# Minibinder design against a Marasmius oreades Orf172 domain protein

The target was the bacteriophage T5 Orf172 DNA-binding domain-containing protein from Marasmius oreades.

Target sequence: MHNDLQDALQAKYDARKAQPASGSDKKGWIYVLEGEKFVKCGRTNKPERRIKEHRRRCKLDETQLREVYKVEIPWANRTESLLHIKLKMAGFHISKLECACMFGSGVVDLSADIQAMEGGVGHVERYICSRETVDEAIGKIKELIDEVRHE

Starting binder sequence: MSLYEQMRAIVEEVKDKVENDPNLTFDYMYNKHDEIYEIYDQADKESKELAEKMEPLVRTFDFLFEDFKEKNL

Here is the predicted structure of the unmutated complex.
Amino acid sequence: MHNDLQDALQAKYDARKAQPASGSDKKGWIYVLEGEKFVKCGRTNKPERRIKEHRRRCKLDETQLREVYKVEIPWANRTESLLHIKLKMAGFHISKLECACMFGSGVVDLSADIQAMEGGVGHVERYICSRETVDEAIGKIKELIDEVRHE
Amino acid sequence: MSLYEQMRAIVEEVKDKVENDPNLTFDYMYNKHDEIYEIYDQADKESKELAEKMEPLVRTFDFLFEDFKEKNL
């Protein structure tokens, strides 16, 4: 019974990996941003602009939100979708709440306090809850990116 | 049309497709992602005020796209 979710995610990963990159897929970047109590991973065609956008949205400066990794990849859309599945298999929680007022909810479901903030429209963020796990998460995410981008 | 009106039209189209098109593809969604961010980049070059006005539309699109990926990966 346990691992049924892992088996399903592995099957989705294998199916997605078997698909070729679409005709509209193109070269892009995977990036990793570090906050005080969270990590964000995403895809962009313009990583320098993208971090400025995130800082503006979150009202954070360069010391509060830092780019700690990026890599250019030939099939950015395919790579991001594969990475998304790998992140889920690794247990990274994908939060649907907007960012700067939303702390460390990445590995737990929404609490009553966080639910009072629900109703945000925009995008899903990926976050980690504590400072001690942020460095560990960055290391794991870099390994997953490296694995996926060679597929 | 203005950059704002162009982006709003795309977001409304995507919202309708996500809600009503069971055959929606990753190709369509990634194409719309590129269109949205190209408009946003152009707006930011023109004025900070315009880019800030458009941020709610960009956030709405990001939500729709991430929700699509979550449901279809």
């Amino acid at each position: 019974m346990h691992n049924d979710l892992q088996d399903a995610l592995q099957a989705k990963y294998d199916a997605r990996k078997a698909q070729p990159a679409s005709g509209s897929d193109k070269k892009g970047w995977i990036y990793v941003l570090e906050g005080e109590k969270f990590v964000k991973c995403g895809r962009t065609n313009k990583p320098e602009r993208r971090i400025k956008e995130h800082r503006r949205r979150c009202k954070l400066d360069e010391t509060q939100l830092r780019e700690v990794y990026k890599v250019e990849i030939p099939w950015a859309n395919r790579t991001e979708s594969l990475l998304h599945i790998k992140l889920k298999m690794a247990g990274f929680h994908i939060s649907k709440l907007e960012c700067a007022c939303m702390f460390g909810s990445g590995v737990v479901d929404l609490s009553a306090d966080i639910q009072a903030m629900e109703g945000g429209v925009g995008h899903v963020e990926r976050y980690i809850c504590s400072r001690e796990t942020v460095d560990e998460a960055i290391g794991k995410i870099k390994e997953l990116i490296d694995e996926v981008r060679h597929e | 049309m203005s950059l704002y009106e162009q982006m709003r039209a795309i977001v409304e189209e995507v919202k309708d497709k996500v809600e009503n098109d069971p055959n929606l593809t990753f190709d369509y969604m990634y194409n719309k992602h590129d269109e949205i961010y190209e408009i946003y980049d152009q707006a930011d070059k023109e004025s900070k005020e315009l880019a800030e006005k458009m941020e709610p539309l960009v956030r709405t699109f990001d939500f729709l796209f991430e929700d699509f990926k979550e449901k279809n990966l």

All structures and outcomes here were computed predictions, and none was confirmed by experiment.

## 1. Asp27Gly/Asp34Glu/Glu70Ala

In the binder's second helix, Asp27 rested on target Ser24 and Asp34 formed a salt bridge with target Lys26; Glu70, in the third helix, had no stable partner. The predicted effect of Asp27Gly/Asp34Glu/Glu70Ala on binding was neutral, so the starting sequence remained the working design. The binder repositioned, with Glu34 pairing with target Arg49 and Ala70 meeting target Val121. One salt bridge may simply have replaced another.

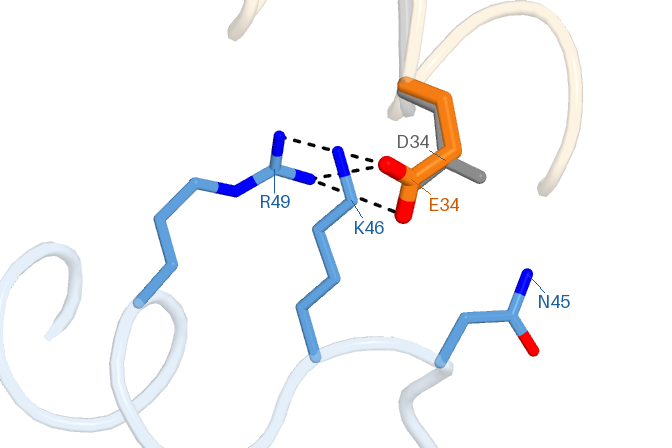
Asp34Glu near target Asn45, Lys46 and Arg49, with the old binder overlaid on the new pose (old side chain gray, new orange, target residues blue). In every panel, a dashed line is a polar contact in that particular model; a bond that most other predictions lack is treated as absent in the text.

## 2. Leu73Phe

The binder's terminal Leu73 lay against target Ser81 and His84, and its backbone hydrogen-bonded to target Lys12. Introducing Leu73Phe was predicted to leave binding intact, and it was not adopted. Phenylalanine kept only the Ser81 contact, so another large hydrophobic residue seemed acceptable without adding anything.

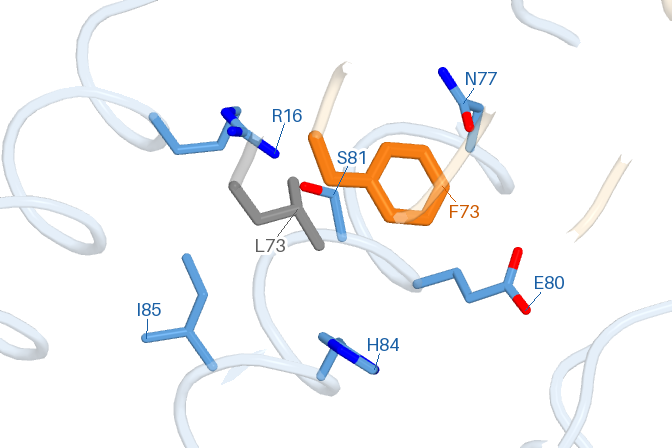
Leu73Phe with target Lys-free surroundings including Ser81, His84 and Ile85.

## 3. Glu70Ala

Binder Glu70 had no lasting contact with the target. The variant bearing Glu70Ala was predicted to stick about as well as the working design, which stayed unchanged. The binder moved and Ala70 grazed target Val124, but the glutamate apparently had contributed little at this stage.

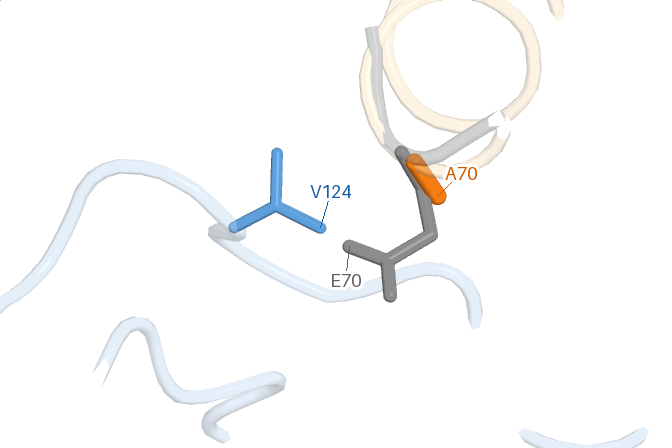
Glu70Ala beside target Val124, with the old binder overlaid on the new pose.

## 4. His33Gln/Tyr37Leu

In the binder's second helix, His33 had no regular partner, while Tyr37 hydrogen-bonded to target Arg50 and leaned on target Glu53. Under His33Gln/Tyr37Leu, predicted affinity moved upward, and this became the working design. Leu37 lay against target Arg49 and Arg50, and Gln33 brushed target Arg43 and Arg50. The binder also resettled, its Asp27 gaining a hydrogen bond to target Asn77. Leucine may have suited the arginines' aliphatic stems, though neither substitution was tested alone.

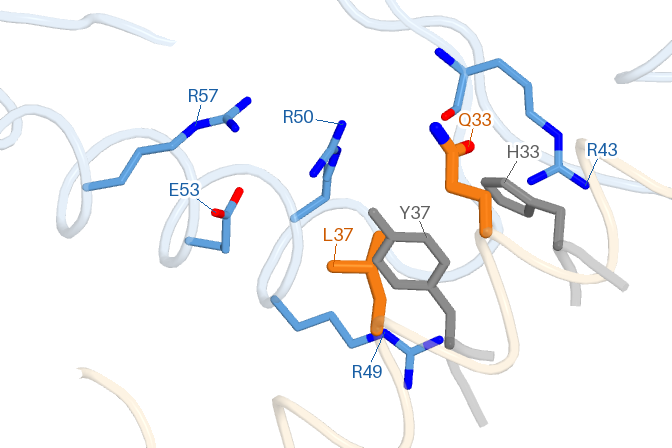
Tyr37Leu and His33Gln among target Arg43, Arg49, Arg50, Glu53 and Arg57.

## 5. Glu19Phe/Asp34Glu/Asp44Val

Binder Asp34 now paired with target Arg43 and touched target Asn45, Asp44 paired with target Arg56, and Glu19 in the first helix was unengaged. Once Glu19Phe/Asp34Glu/Asp44Val was introduced, the modelled interaction weakened, and the variant was dropped. Phe19 reached target Asp113 and Met117, but both salt bridges disappeared, probably outweighing that gain.

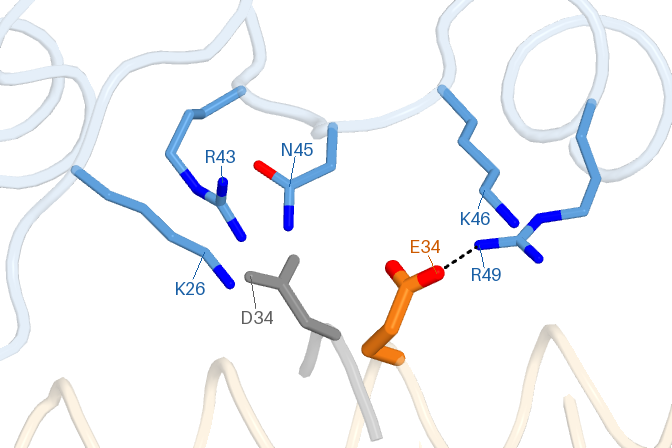
Asp34Glu near target Lys26, Arg43 and Asn45.

## 6. Arg8Glu/Asn31Ser/Tyr40Lys

Binder Arg8 hydrogen-bonded to the backbone of target Asp109 and touched Leu110, Asn31 skimmed target Lys26, and Tyr40 rested on target Glu53. The computed effect of Arg8Glu/Asn31Ser/Tyr40Lys was detrimental, and it was discarded. The binder shifted, Glu8 and Ser31 found no partners, and Lys40 sat near target Arg56. Lost contacts and repulsion between positive charges could both have contributed.

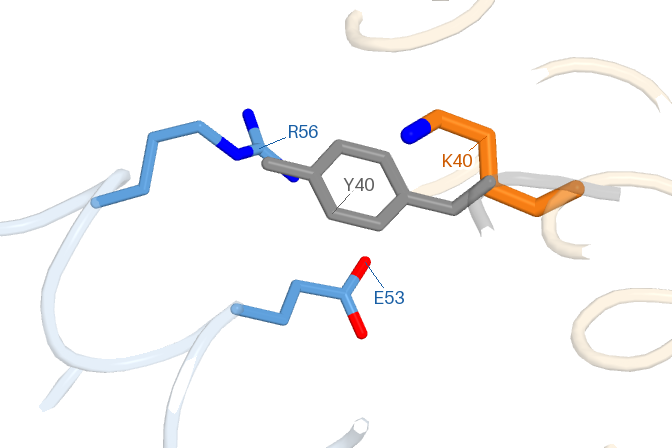
Tyr40Lys beside target Glu53 and Arg56.

## 7. Lys69His/Leu73His

Binder Lys69 bridged target Glu80 and Glu125 and touched His84, while Leu73 covered target Ser81, His84 and Ile85. Introducing Lys69His/Leu73His was predicted to lower binding, so it was rejected. His69 lost its hold on the target; His73 kept His84 and made a backbone hydrogen bond to target Lys88. Short and mostly uncharged, histidine was probably a poor replacement for lysine between the glutamates, although both substitutions may have mattered.

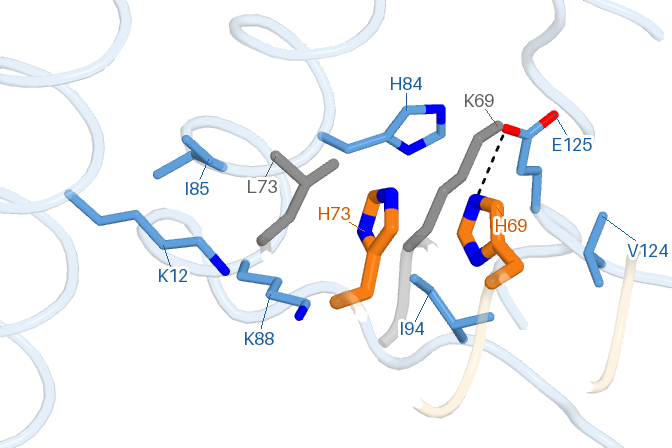
Leu73His and Lys69His near target His84, Ile85, Lys88 and Glu125.

## 8. Asp34Thr/Leu57Ala/Thr60Asn

Binder Asp34 paired with target Arg43; in the third helix, Leu57 contacted target Val108 and Leu110, and Thr60 contacted target Ile114. The variant bearing Asp34Thr/Leu57Ala/Thr60Asn was predicted to stick worse than the working design and was set aside. Thr34 and Ala57 disengaged, and Asn60 only grazed target Met117. Losing a salt bridge and hydrophobic packing together was the likely cause.

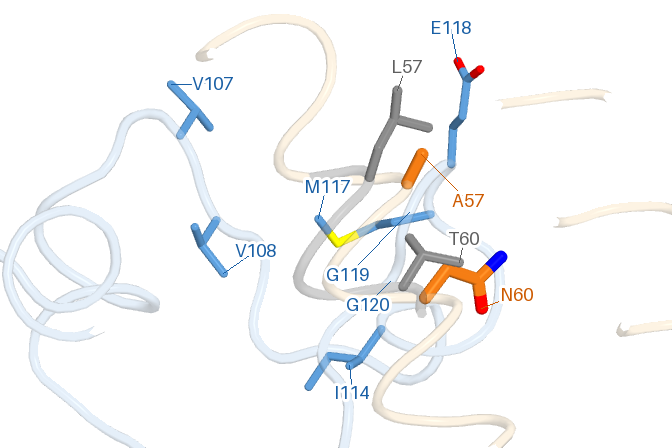
Thr60Asn and Leu57Ala facing target Val108, Ile114 and Met117.

## 9. Asp34Glu

Binder Asp34 held target Arg43 and lay against Asn45. Under Asp34Glu alone, predicted affinity moved downward, and aspartate was retained. The variant could not be placed reliably on the target. Since glutamate had been tolerated in variant 1, side-chain length may have become important only once the binder resettled and position 34 faced Arg43.

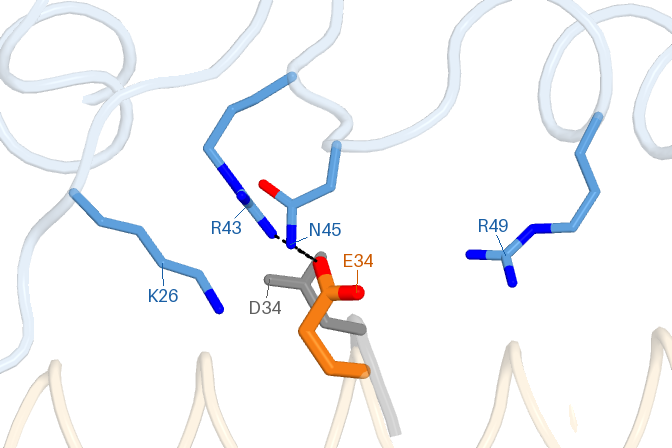
Asp34Glu with target Lys26, Arg43, Asn45 and Arg49.

## 10. Leu73Ser

Binder Leu73 sat on the target helix carrying Ser81, His84 and Ile85. Once Leu73Ser was introduced, the predicted interaction weakened, and leucine stayed. No dependable binding arrangement emerged. Together with the phenylalanine and histidine variants, this suggested that the position needed hydrophobic bulk.

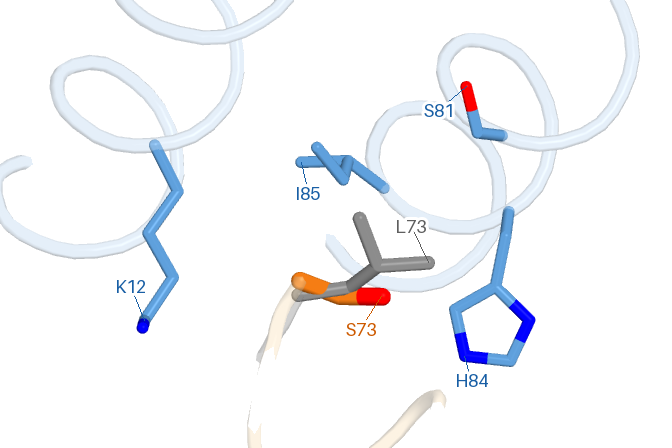
Leu73Ser overlaid on the earlier design's pose, near target Lys12, Ser81, His84 and Ile85.

## 11. Asp27Gln

Binder Asp27 hydrogen-bonded to target Ser22, Ser24 and Asn77, despite lying near the similarly charged target Asp25. The predicted effect of Asp27Gln was detrimental, and it was not kept. Glutamine preserved the Asn77 bond but merely touched the serines. A short carboxylate probably suited their hydroxyls; those bonds had not yet formed when glycine was tolerated in variant 1.

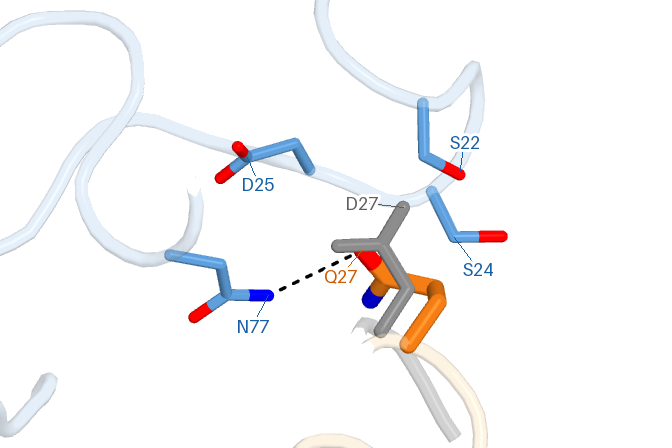
Asp27Gln among target Ser22, Ser24, Asp25 and Asn77.

## 12. Phe63Met

Phe63, in the binder's third helix, lay against target Met117 and Glu118. Introducing Phe63Met was predicted to leave binding about the same, and the working design stood. Met63 made no persistent contact, so the ring's packing here may have been dispensable.

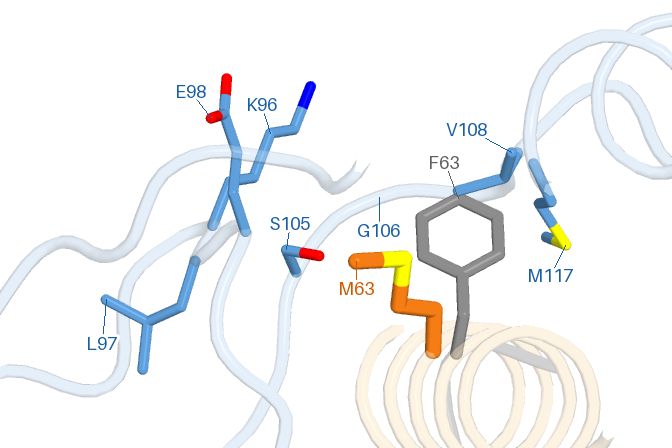
Phe63Met near target Lys96, Val108 and Met117.

## 13. Asp41Glu

Asp41, in the binder's second helix, touched target Arg49 but no longer formed its original salt bridges. The variant bearing Asp41Glu was predicted to stick better than the working design and replaced it. Glu41 formed salt bridges with target Lys46 and Arg49, and binder Tyr40 gained a hydrogen bond to target Arg56. The extra methylene probably brought the charge back within reach of the basic pair.

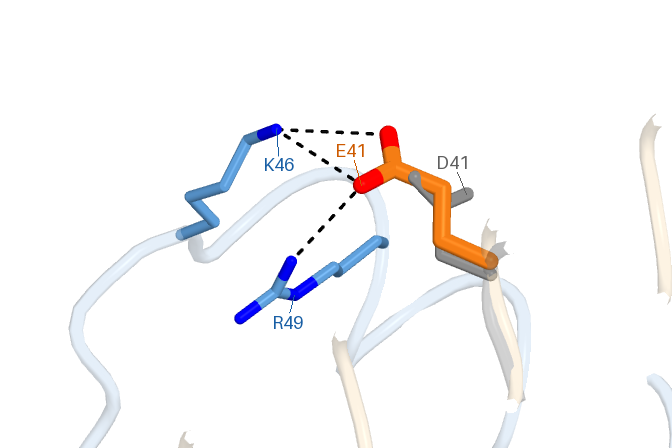
Asp41Glu with target Lys46 and Arg49.

## 14. Asn31His/Phe63His

Binder Asn31 lightly touched target Ser24 and Lys26, and Phe63 now nestled against target Val107, Val121 and Val124. Under Asn31His/Phe63His, computed affinity moved downward, and the variant was dropped. Neither histidine engaged the target. As methionine had been tolerated at 63, polarity beside the valines was a plausible cause, though His31 could also have been responsible.

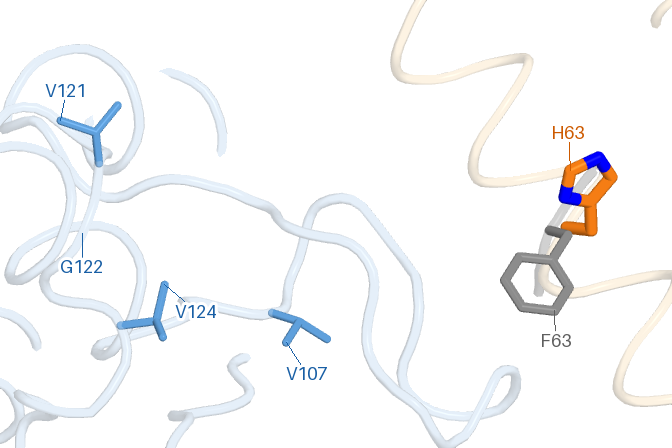
Phe63His near target Val107, Val121, Gly122 and Val124.

## 15. Gln33Tyr/Glu38Gln/Glu66Pro

Binder Gln33 brushed target Arg43 and Arg50, Glu38 touched target Arg49, and Glu66 lay on target Val124 near Glu125. Once Gln33Tyr/Glu38Gln/Glu66Pro was introduced, the predicted interaction weakened sharply, and the variant was rejected. No trustworthy complex was obtained. Proline, which cannot donate a backbone hydrogen bond, may have disrupted the third helix, but its effect was not isolated.

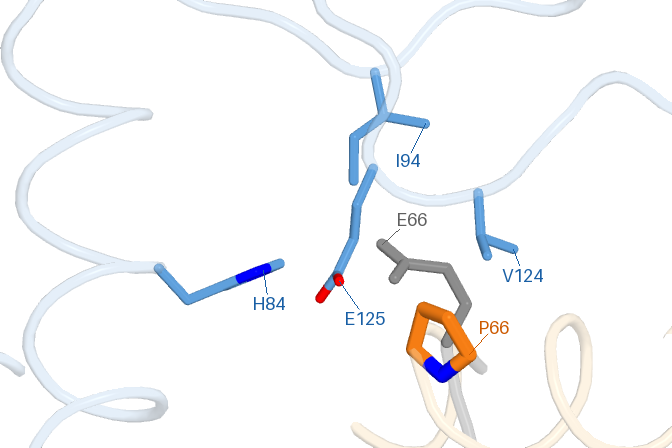
Glu66Pro overlaid on the earlier design's pose, near target His84, Ile94, Val124 and Glu125.

## 16. Lys15Arg/Tyr40Val/Glu52Lys

Binder Lys15 touched target Leu110, Tyr40 rested on target Glu53 and hydrogen-bonded to Arg56, and Glu52 also met that arginine. The modelled effect of Lys15Arg/Tyr40Val/Glu52Lys was detrimental, and it was discarded. Arg15 and Lys52 lost contact, while Val40 made only a backbone hydrogen bond to target Arg49. Losing tyrosine's reach, as in variant 6, may have contributed.

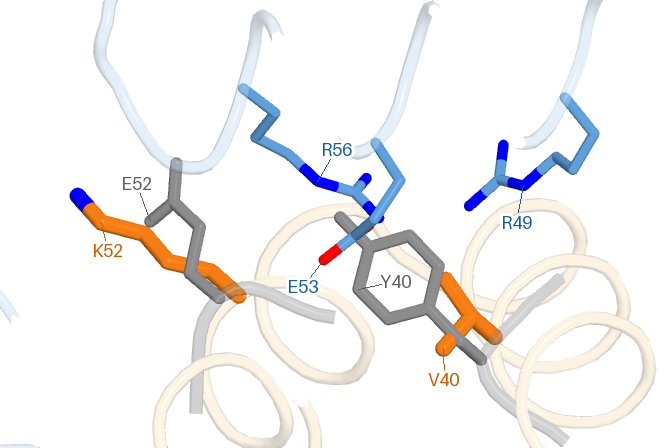
Tyr40Val and Glu52Lys near target Arg49, Glu53 and Arg56.

## 17. Pro56Lys/Val58Ile/Thr60Ile

In the binder's third helix, Pro56 was unengaged, Val58 touched target Glu53, and Thr60 touched target Val108. Introducing Pro56Lys/Val58Ile/Thr60Ile was predicted to raise binding, and it became the working design. Ile60 spread across target Val108, Leu110, Ile114 and Met117, Ile58 stayed on Glu53, and Lys56 skimmed target Gly106 and Val107. Fuller coverage of the hydrophobic patch and removal of a helical proline were both plausible, inseparable reasons.

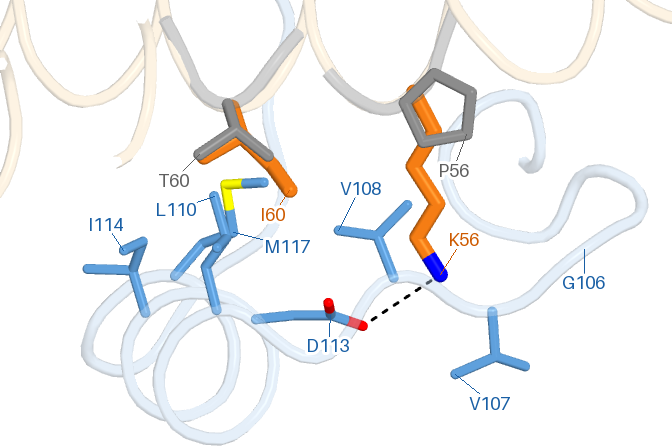
Thr60Ile and Pro56Lys against target Val107, Val108, Leu110, Ile114 and Met117.

## 18. Val11Tyr/Arg59Trp/Glu66Trp

Binder Val11 grazed target Leu110. Arg59 hydrogen-bonded to the backbone of target Gly122 and touched His123, but lay near target Arg57; Glu66 sat on target Val124 near Glu125. The variant bearing Val11Tyr/Arg59Trp/Glu66Trp was predicted to stick better than the working design and was carried forward. Trp59 hydrogen-bonded to target Glu53 and lay against Arg57 and Met102, Trp66 covered target Ile94, Val124 and Glu125, and Tyr11 had no stable partner. Replacing like-charge pairings with broad aromatic contacts probably helped, though no substitution was tested singly.

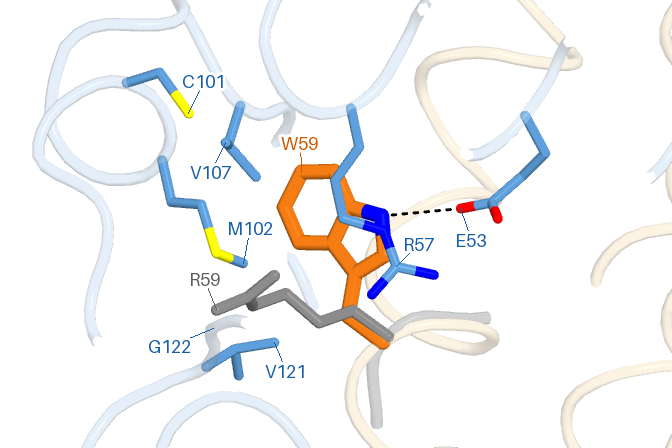
Arg59Trp among target Glu53, Arg57, Met102 and Gly122.

## 19. Glu52Asp/Lys53Met/Glu55Lys

Binder Glu52 brushed target Arg56, Glu55 formed a salt bridge with it, and Lys53 made no lasting contact. Under Glu52Asp/Lys53Met/Glu55Lys, predicted affinity hardly moved, and the working design was kept. Asp52 and Lys55 only skimmed Arg56, and Met53 remained unengaged. The lost salt bridge was apparently expendable, perhaps because binder Tyr40 and Asp44 also served that arginine.

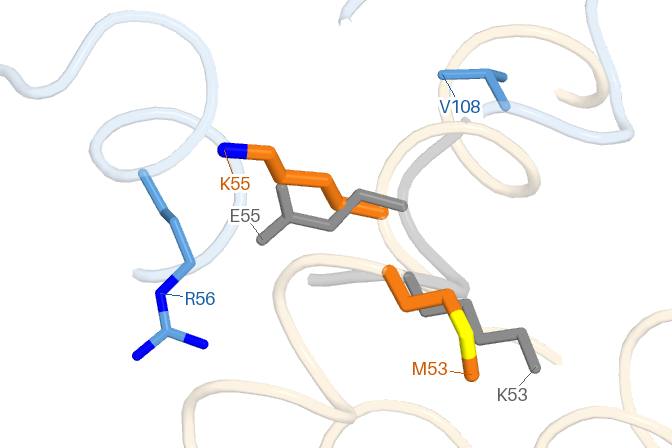
Glu55Lys and Lys53Met near target Arg56 and Val108.

## The resulting design

Variant 18 was the best overall, combining the substitutions from variants 4, 13, 17 and 18. It had a confidently modelled interface and was predicted to bind far better than the starting design.

Final binder sequence: MSLYEQMRAIYEEVKDKVENDPNLTFDYMYNKQDEILEIYEQADKESKELAEKMEKLIWIFDFLFWDFKEKNL

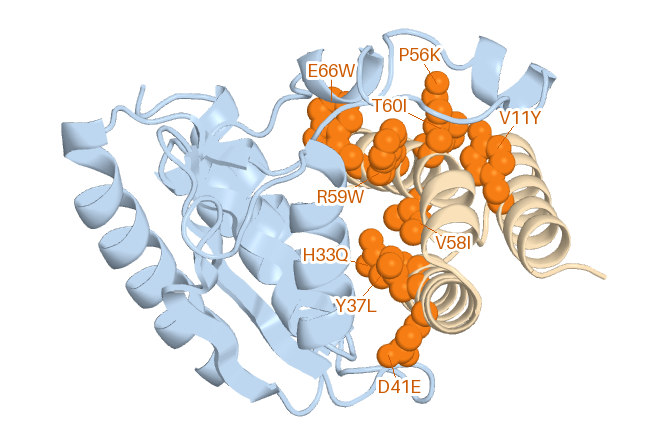
The final complex, with the target pale blue, the binder pale orange and side chains that differ from the start as orange spheres.

## What this target wants from a binder

Along the binder's second helix, the predictions favored acidic residues of the right length: Asp27 at target Ser22 and Asn77, Asp34 at target Lys26 and Arg43, and the longer Glu41 at target Lys46 and Arg49. Binder Leu37 lay on the target's arginines, while Tyr40 and Asp44 held target Arg56. Binder Tyr30 and Asp62, never varied, contacted target Glu80 and the Arg50/Arg57 pair, respectively.

Along the third helix, the predictions favored large hydrophobic side chains, although these arrived in groups: Ile60 on target Ile114 and Met117, Trp59 on target Arg57 and Met102, and Trp66 on target Ile94 and Val124. They also favored keeping binder Lys69 between target Glu80 and Glu125, and leucine or phenylalanine at binder position 73.

The predictions argued against glutamine at binder position 27, lengthening Asp34 in the final arrangement, and serine at 73. With less certainty, because other substitutions accompanied them, they disfavored replacing Tyr40, trimming Leu57, polar residues at 60 or 63, and proline at 66.